User: The target is an archaeal thioredoxin: MVFQELVTDLDLSNHDNFVKNDFSVVHYFSDAKMDCLCVLPIFEGIAEEFNGKAQFGKVNIEEAEDVAKKHKVLRVPSILFFKKGNVIDRIEKFNSEDALRDKISCLL

The starting binder is a nanobody: EVQLVESGGGLVQTGDSLRLSCAASGSTANISYTAWFRQAPGKQRELVARVNSGGSIKYADFAKVRFTISRDTAKQTVYLQMSSLRPEDTAVYYCAVASGFDAYWGQGTQVTVSS

Co-folded model of the target and the binder:
């Protein structure tokens, strides 16, 4: 059984088009950091909860360093919030699922 | 809380194989990722391979051909099968798990590959 992930893998080829929609939430991560691996499944759960209300993506910074630099992602894990291609907010200290849920609800 | 015990390291020759084991105990029901990392002296710790609870696997580029991660869920154990070992694989190998926002690490097992 294959569940298609509600979190889209983003790189240079698709990031800019992805974030042009009405509301996108993007997780920037590194496979080399367990903090990021902790966030991945939590982020997927939030993406499932808000399916249809926002688009969710993730960027592996080792595979898309230029994308991370363009948006001033200086540390991982980071979560950036986009509306119509513009960063409207970010979380750079992600340690609460409820805080992420509340932020998304507020920005919708 | 999760406790991890790595085993299976040792001194081997170039070209040999080793199987590392990571046995998990404690509150293991919520483990979302298990990963193998390695750290050679003077180098940064690097991912070798990871597997999530659904069985999705990712390997570092250097590991894709020579190493295999696998799970035995009945034993709460994750393995790293290493083949065609080279001196550059010499490192302390660490098992780590993600459970909620918490990462848990083993103490590591030394792998030394002589030429």
């Amino acid at each position: 059984m294959v569940f298609q992930e509600l979190v889209t893998d983003l790189d240079l080829s698709n990031h800019d088009n992805f974030v042009k929609n009405d509301f996108s939430v993007v997780h920037y991560f590194s496979d080399a950091k367990m903090d990021c691996l902790c966030v991945l499944p939590i982020f997927e759960g939030i993406a499932e909860e808000f399916n249809g209300k926002a688009q969710f993506g993730k960027v592996n910074i080792e595979e898309a360093e230029d994308v991370a630099k363009k948006h001033k992602v200086l540390r991982v894990p980071s979560i950036l919030f986009f509306k119509k291609g513009n960063v409207i907010d970010r979380i750079e200290k992600f340690n609460s699922e409820d805080a992420l849920r509340d932020k998304i609800s507020c920005l919708l | 809380e999760v406790q991890l015990v790595e085993s299976g390291g040792g001194l081997v020759q170039t070209g040999d194989s080793l199987r590392l084991s990571c046995a998990a105990s404690g509150s293991t029901a919520n483990i979302s990722y298990t990963a193998w990392f390695r750290q050679a002296p003077g180098k940064q710790r690097e991912l070798v391979a990871r597997v999530n609870s659904g069985g999705s696997i990712k390997y570092a580029d250097f590991a894709k051909v020579r190493f295999t991660i696998s799970r035995d869920t009945a034993k709460q154990t994750v393995y790293l099968q290493m083949s065609s070992l080279r001196p550059e694989d010499t490192a302390v190998y660490y098992c780590a798990v993600a459970s909620g926002f918490d990462a848990y690490w083993g103490q590591g097992t030394q792998v030394t590959v002589s030429s």

Where do they meet?

Expert: Mainly along a helical stretch of the target. Binder Y33 lies against target L37, L40 and P41, while binder F37, A103 and W105 surround target M34. In CDR3, F101 reaches target I42 and F94 through E97. In CDR2, R50 and K58 form salt bridges with target D31, and K58 also with target E63.

Numbering runs sequentially along each chain, without an antibody scheme. Every structure and effect here is predicted, and no binding has been measured.

User: Would the binder mutations Y33K+G100S+D102L help or hurt the interaction?

Expert: Hurt, badly, in the prediction. No reliable pose emerges. Lysine replaces the ring covering target L37, L40 and P41, plausibly a poor match for that hydrophobic patch, though the other mutations may contribute. The starting design remains the reference, the best so far, on which each variant is built.

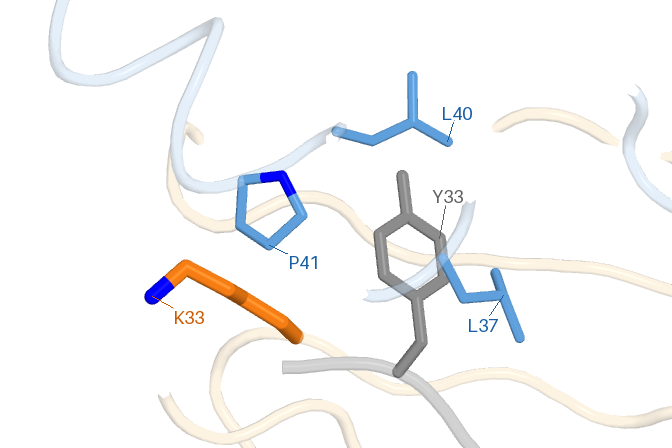
Y33K beside target L37, L40 and P41, with the old side chain gray, the new one orange and target residues blue. Here and below, any dashes link polar atoms that lie close in one sampled model; some don't hold up in repeat predictions, and the text doesn't count them.

User: Does Y33F+K58L+G100Q leave affinity intact?

Expert: No, predicted affinity drops sharply, and the binder's placement is uncertain. Leucine cannot keep K58's salt bridges to target D31 and E63, and glutamine adds bulk where glycine grazes target C38 and I42. Either could matter.

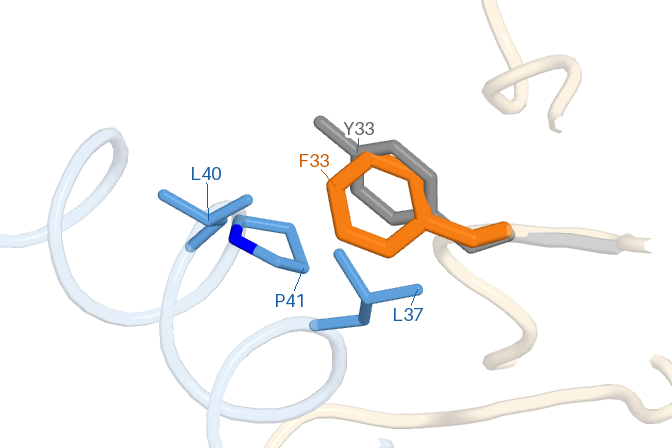
Y33F near target L37, L40 and P41, with the variant overlaid on the reference pose.

User: Does K58R+G100K+D102F do anything to binding at all?

Expert: Yes, it greatly weakens predicted binding. R58 keeps the salt bridge to target E63 but loses D31. K100 gains one to target E97 and touches I42, while binder F101 loses target I42 and F94. New charge pairing may not repay lost hydrophobic packing.

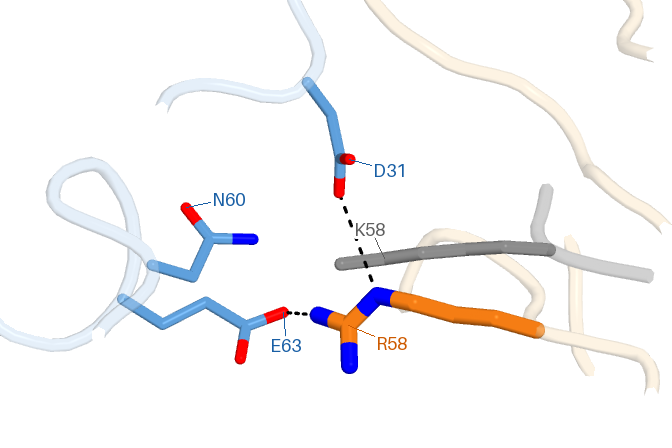
K58R with target D31, N60 and E63.

User: Would Y33F+S56I+A98P disrupt binding?

Expert: No, it enhances predicted binding and becomes the reference. F33 still covers target L37, L40 and P41, so those contacts need no hydroxyl. I56 reaches target E5, where serine has no stable partner. P98 keeps alanine's contact with target C38 and adds P41, perhaps also stiffening CDR3. Binder N52 gains a hydrogen bond to target E44. No single mutation can be credited.

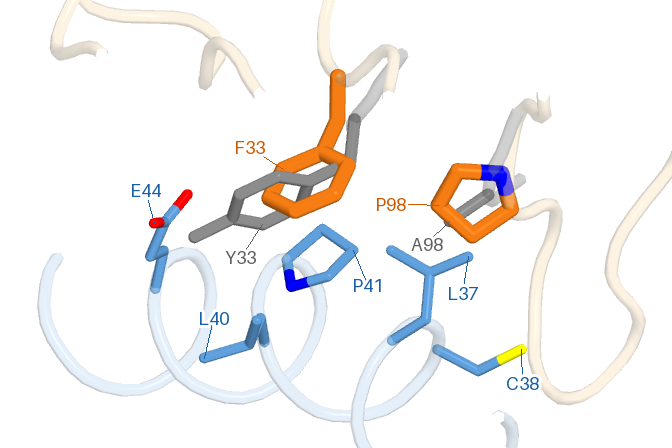
Y33F+A98P against target L37, C38, L40, P41 and E44, with the old binder overlaid on the new pose.

User: Would R50L+F101H help or hurt?

Expert: It is predicted to hurt severely, leaving no dependable pose. Leucine removes the charge paired with target D31, and histidine puts a more polar ring by target I42 and F94. Two separate parts of the interface may suffer together.

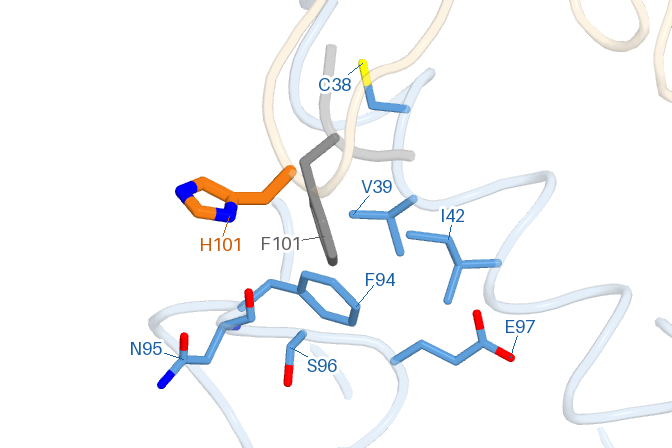
F101H among target I42, F94, N95 and S96.

User: Does affinity survive A35G+N52F+G100D?

Expert: No, computed affinity falls steeply, and the complex is unresolved. Phenylalanine cannot reproduce N52's side-chain hydrogen bonding with target E44, while aspartate brings charge near target C38 and I42. Both look like chemical mismatches.

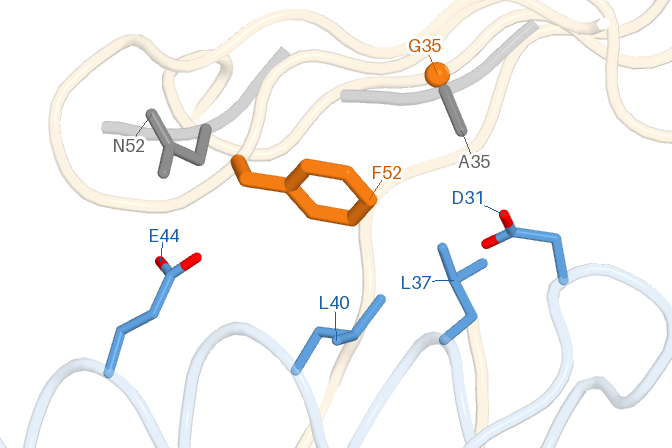
N52F+A35G near target D31, L37, L40 and E44, superposed on the reference pose.

User: Does R50N+K58N+G100P affect binding at all?

Expert: Yes, modelled binding is much weaker, with no trustworthy placement. Neutral asparagines cannot maintain the salt bridges to target D31 and E63. That is a likely cost, although proline may also distort CDR3.

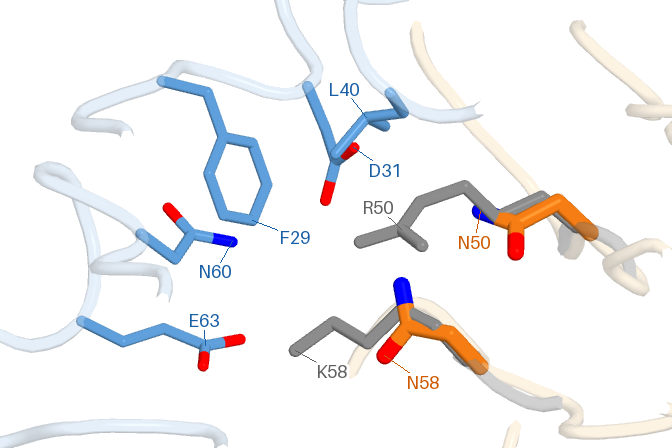
R50N+K58N near target D31, L40 and E63, overlaid on the reference pose.

User: Would R50K+N52S disrupt binding?

Expert: Yes, predicted binding is heavily disrupted, and no clear pose remains. Lysine keeps the charge but lacks arginine's broad hydrogen-bonding group for target D31, and serine may fall short of target E44. Reach and geometry seem to matter alongside polarity.

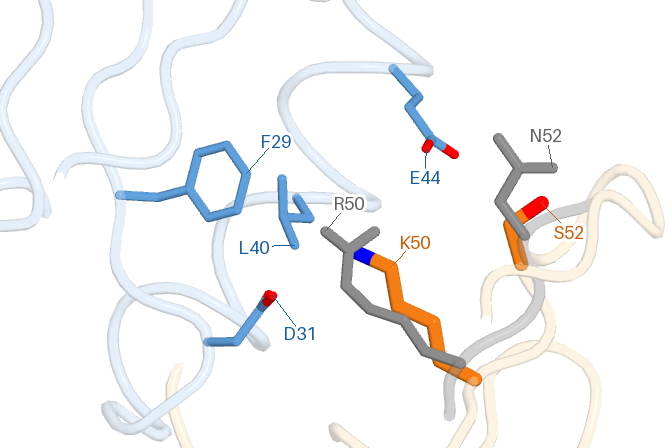
R50K+N52S with target F29, D31, L40 and E44.

User: Would S53F+P98Y help or hurt the interaction?

Expert: Hurt, by a wide predicted margin. Binder S53 only brushes target E44, while P98 sits against target C38 and P41. Large rings may not fit there, but without a credible pose, crowding is only an inference.

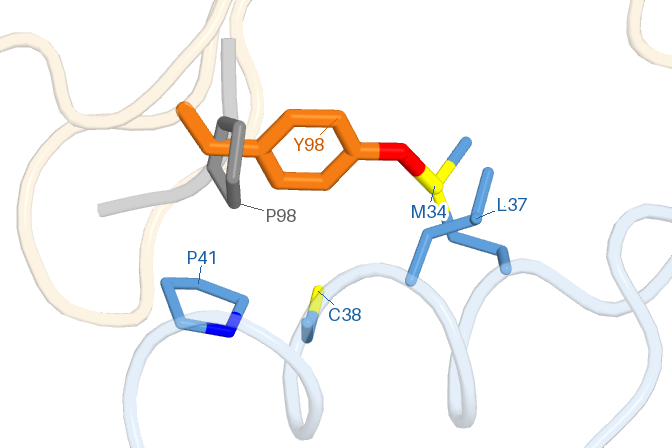
P98Y beside target M34, L37, C38 and P41.

User: Does F33K+F101V+D102L leave affinity intact?

Expert: No, expected affinity plunges, with no settled arrangement. The variant removes the rings covering target L37, L40 and P41 on one side and I42 and F94 on the other. Lysine at binder position 33 is again a suspect.

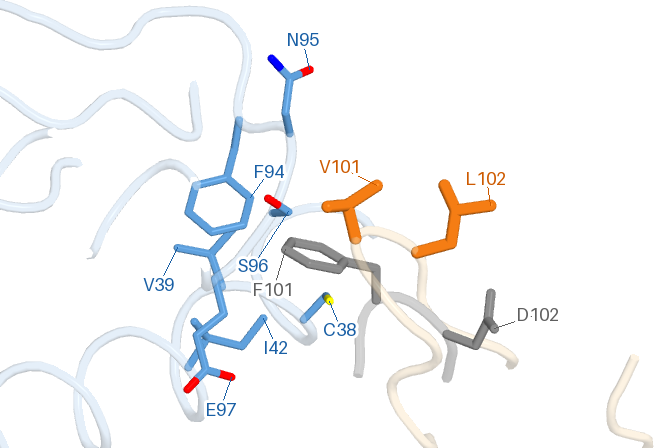
F101V+D102L near target C38, I42 and F94.

User: Does R50Y+G100W+F101Y do anything to binding?

Expert: Yes, it weakens computed binding greatly, and the pose is uncertain. Tyrosine cannot replace R50's salt bridge to target D31, and tryptophan may crowd target C38 and I42. The effect of F101Y cannot be separated from these.

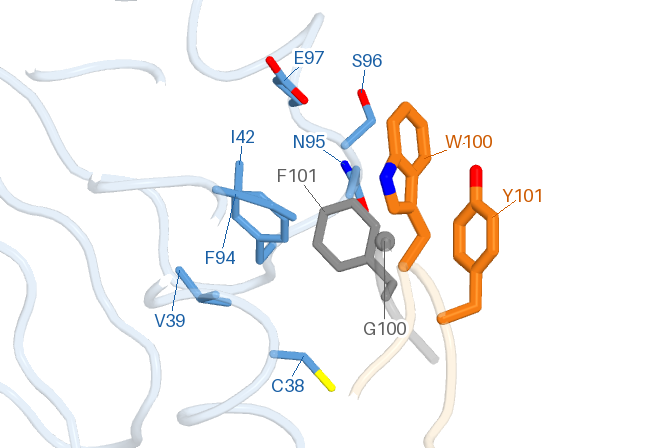
F101Y+G100W near target C38, I42, F94 and S96.

User: Would F33P+G100D disrupt binding?

Expert: Yes, the predicted disruption is severe, with no reliable complex. Proline probably cannot span target L37, L40 and P41 as phenylalanine does, and it constrains the backbone. Aspartate again places charge near a nonpolar surface.

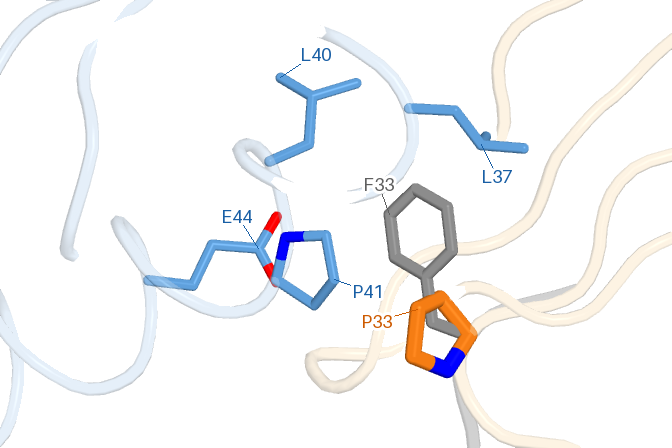
F33P by target L37, L40, P41 and E44, superposed on the reference pose.

User: Would S99R+A103P help or hurt?

Expert: Help, according to the prediction, so this becomes the reference. Where alanine only skims target M34 and C38, P103 rests against both and against D35. Binder position 99 has no stable target contact as either serine or arginine, which suggests proline matters more, though neither is tested alone. Elsewhere, binder F33 gains target M34 and binder K58 pairs with target D31, while binder I56 and P98 loosen from target E5 and P41, respectively.

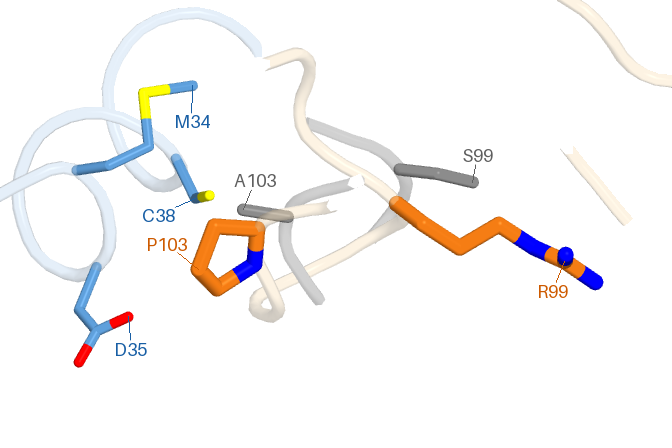
A103P+S99R with target M34, D35 and C38.

User: Does N52K+S53Y+P98F preserve affinity?

Expert: No, modelled affinity drops a long way, without a convincing pose. Lysine might seem suited to target E44, but it replaces an existing hydrogen-bond partner. The two added rings may also crowd the helix near target E44 and C38.

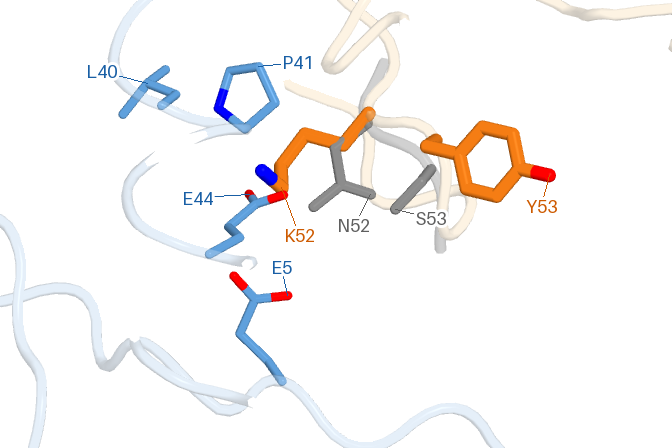
N52K+S53Y near target E5, L40, P41 and E44, overlaid on the reference pose.

User: Does F101L+D102S+P103I do anything to binding at all?

Expert: Yes, it strengthens predicted binding and becomes the reference. I103 keeps target M34 and C38 and trades D35 for L37, a sensible setting for a branched hydrophobic side chain. L101 retains only target F94, so phenylalanine's broader coverage appears dispensable here. S102 sheds a charge and still just grazes target C38. Binder P98 gains target L37 and P41, although binder K58 loses its bridge to target D31. Better packing on the helix may explain the combined gain.

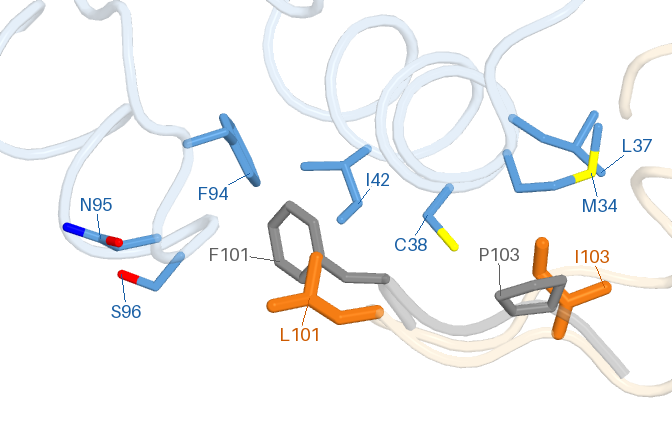
F101L+P103I among target M34, L37, C38, I42 and F94.

User: Would F33L+N52I+I103V disrupt binding?

Expert: Yes, strongly in the prediction, which offers no firm placement. Smaller side chains at binder positions 33 and 103 may underfill the surface around target L37, and isoleucine has no polar group for target E44.

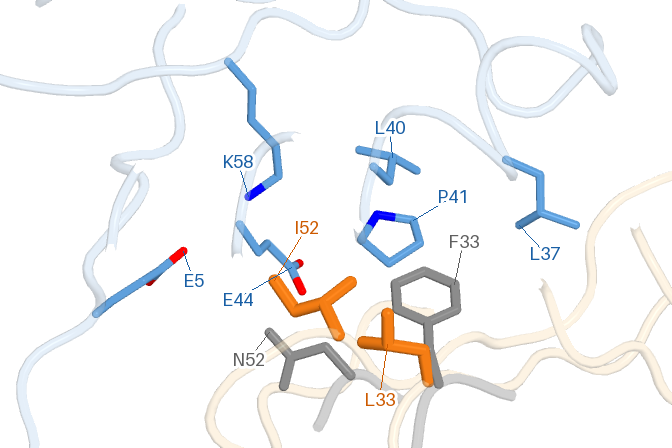
F33L+N52I near target L37, L40, P41 and E44, superposed on the reference pose.

User: Would I56V+P98K+S102N help or hurt?

Expert: Hurt: predicted binding is far poorer, and the pose is undetermined. Binder I56 and S102 have only glancing contacts, whereas P98 nestles against target L37, C38 and P41. A long, charged lysine there is the likeliest problem, though it is not isolated.

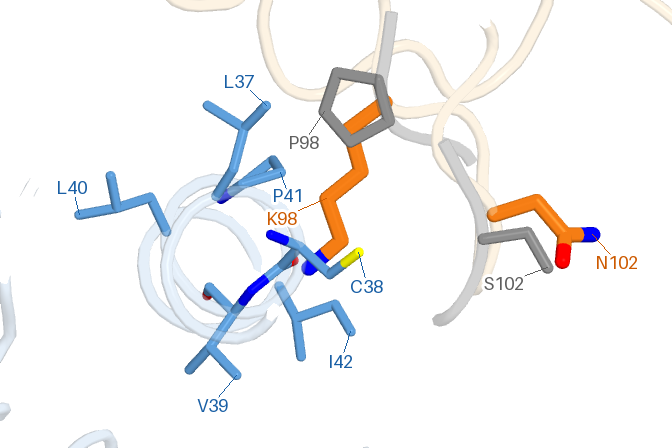
P98K+S102N near target L37, C38 and P41, overlaid on the reference pose.

User: Which design is best overall?

Expert: The one carrying Y33F+S56I+A98P+S99R+F101L+D102S+A103I. It is predicted to bind far better than the starting design, with a confidently modelled interface.

Its sequence is: EVQLVESGGGLVQTGDSLRLSCAASGSTANISFTAWFRQAPGKQRELVARVNSGGIIKYADFAKVRFTISRDTAKQTVYLQMSSLRPEDTAVYYCAVPRGLSIYWGQGTQVTVSS

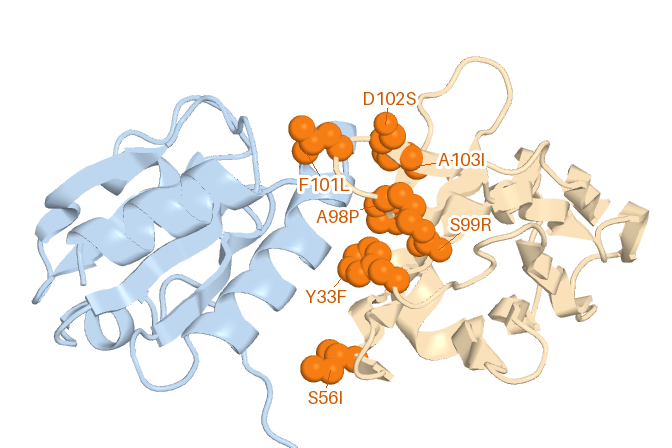
The whole final complex, with the target pale blue, the binder pale orange and side chains that differ from the start as orange spheres.

User: What does this target want from a binder?

Expert: The predictions favor fitted hydrophobic coverage of target M34, L37, C38, L40 and P41. The binder supplies an aromatic ring at 33, a compact proline at 98 and isoleucine at 103, supported by framework F37 and W105. Leucine at 101 suffices to reach target F94.

Around that core, they favor polar partners for the target's acidic residues: binder R50 for D31, N52 for E44 and K58 for E63.

They disfavor variants that replace those partners, put lysine at 33 or 98, put large rings at 53 or 98, or give up G100. Because the mutations always come in groups, these are patterns across variants, and the predicted cost of each alone remains uncertain.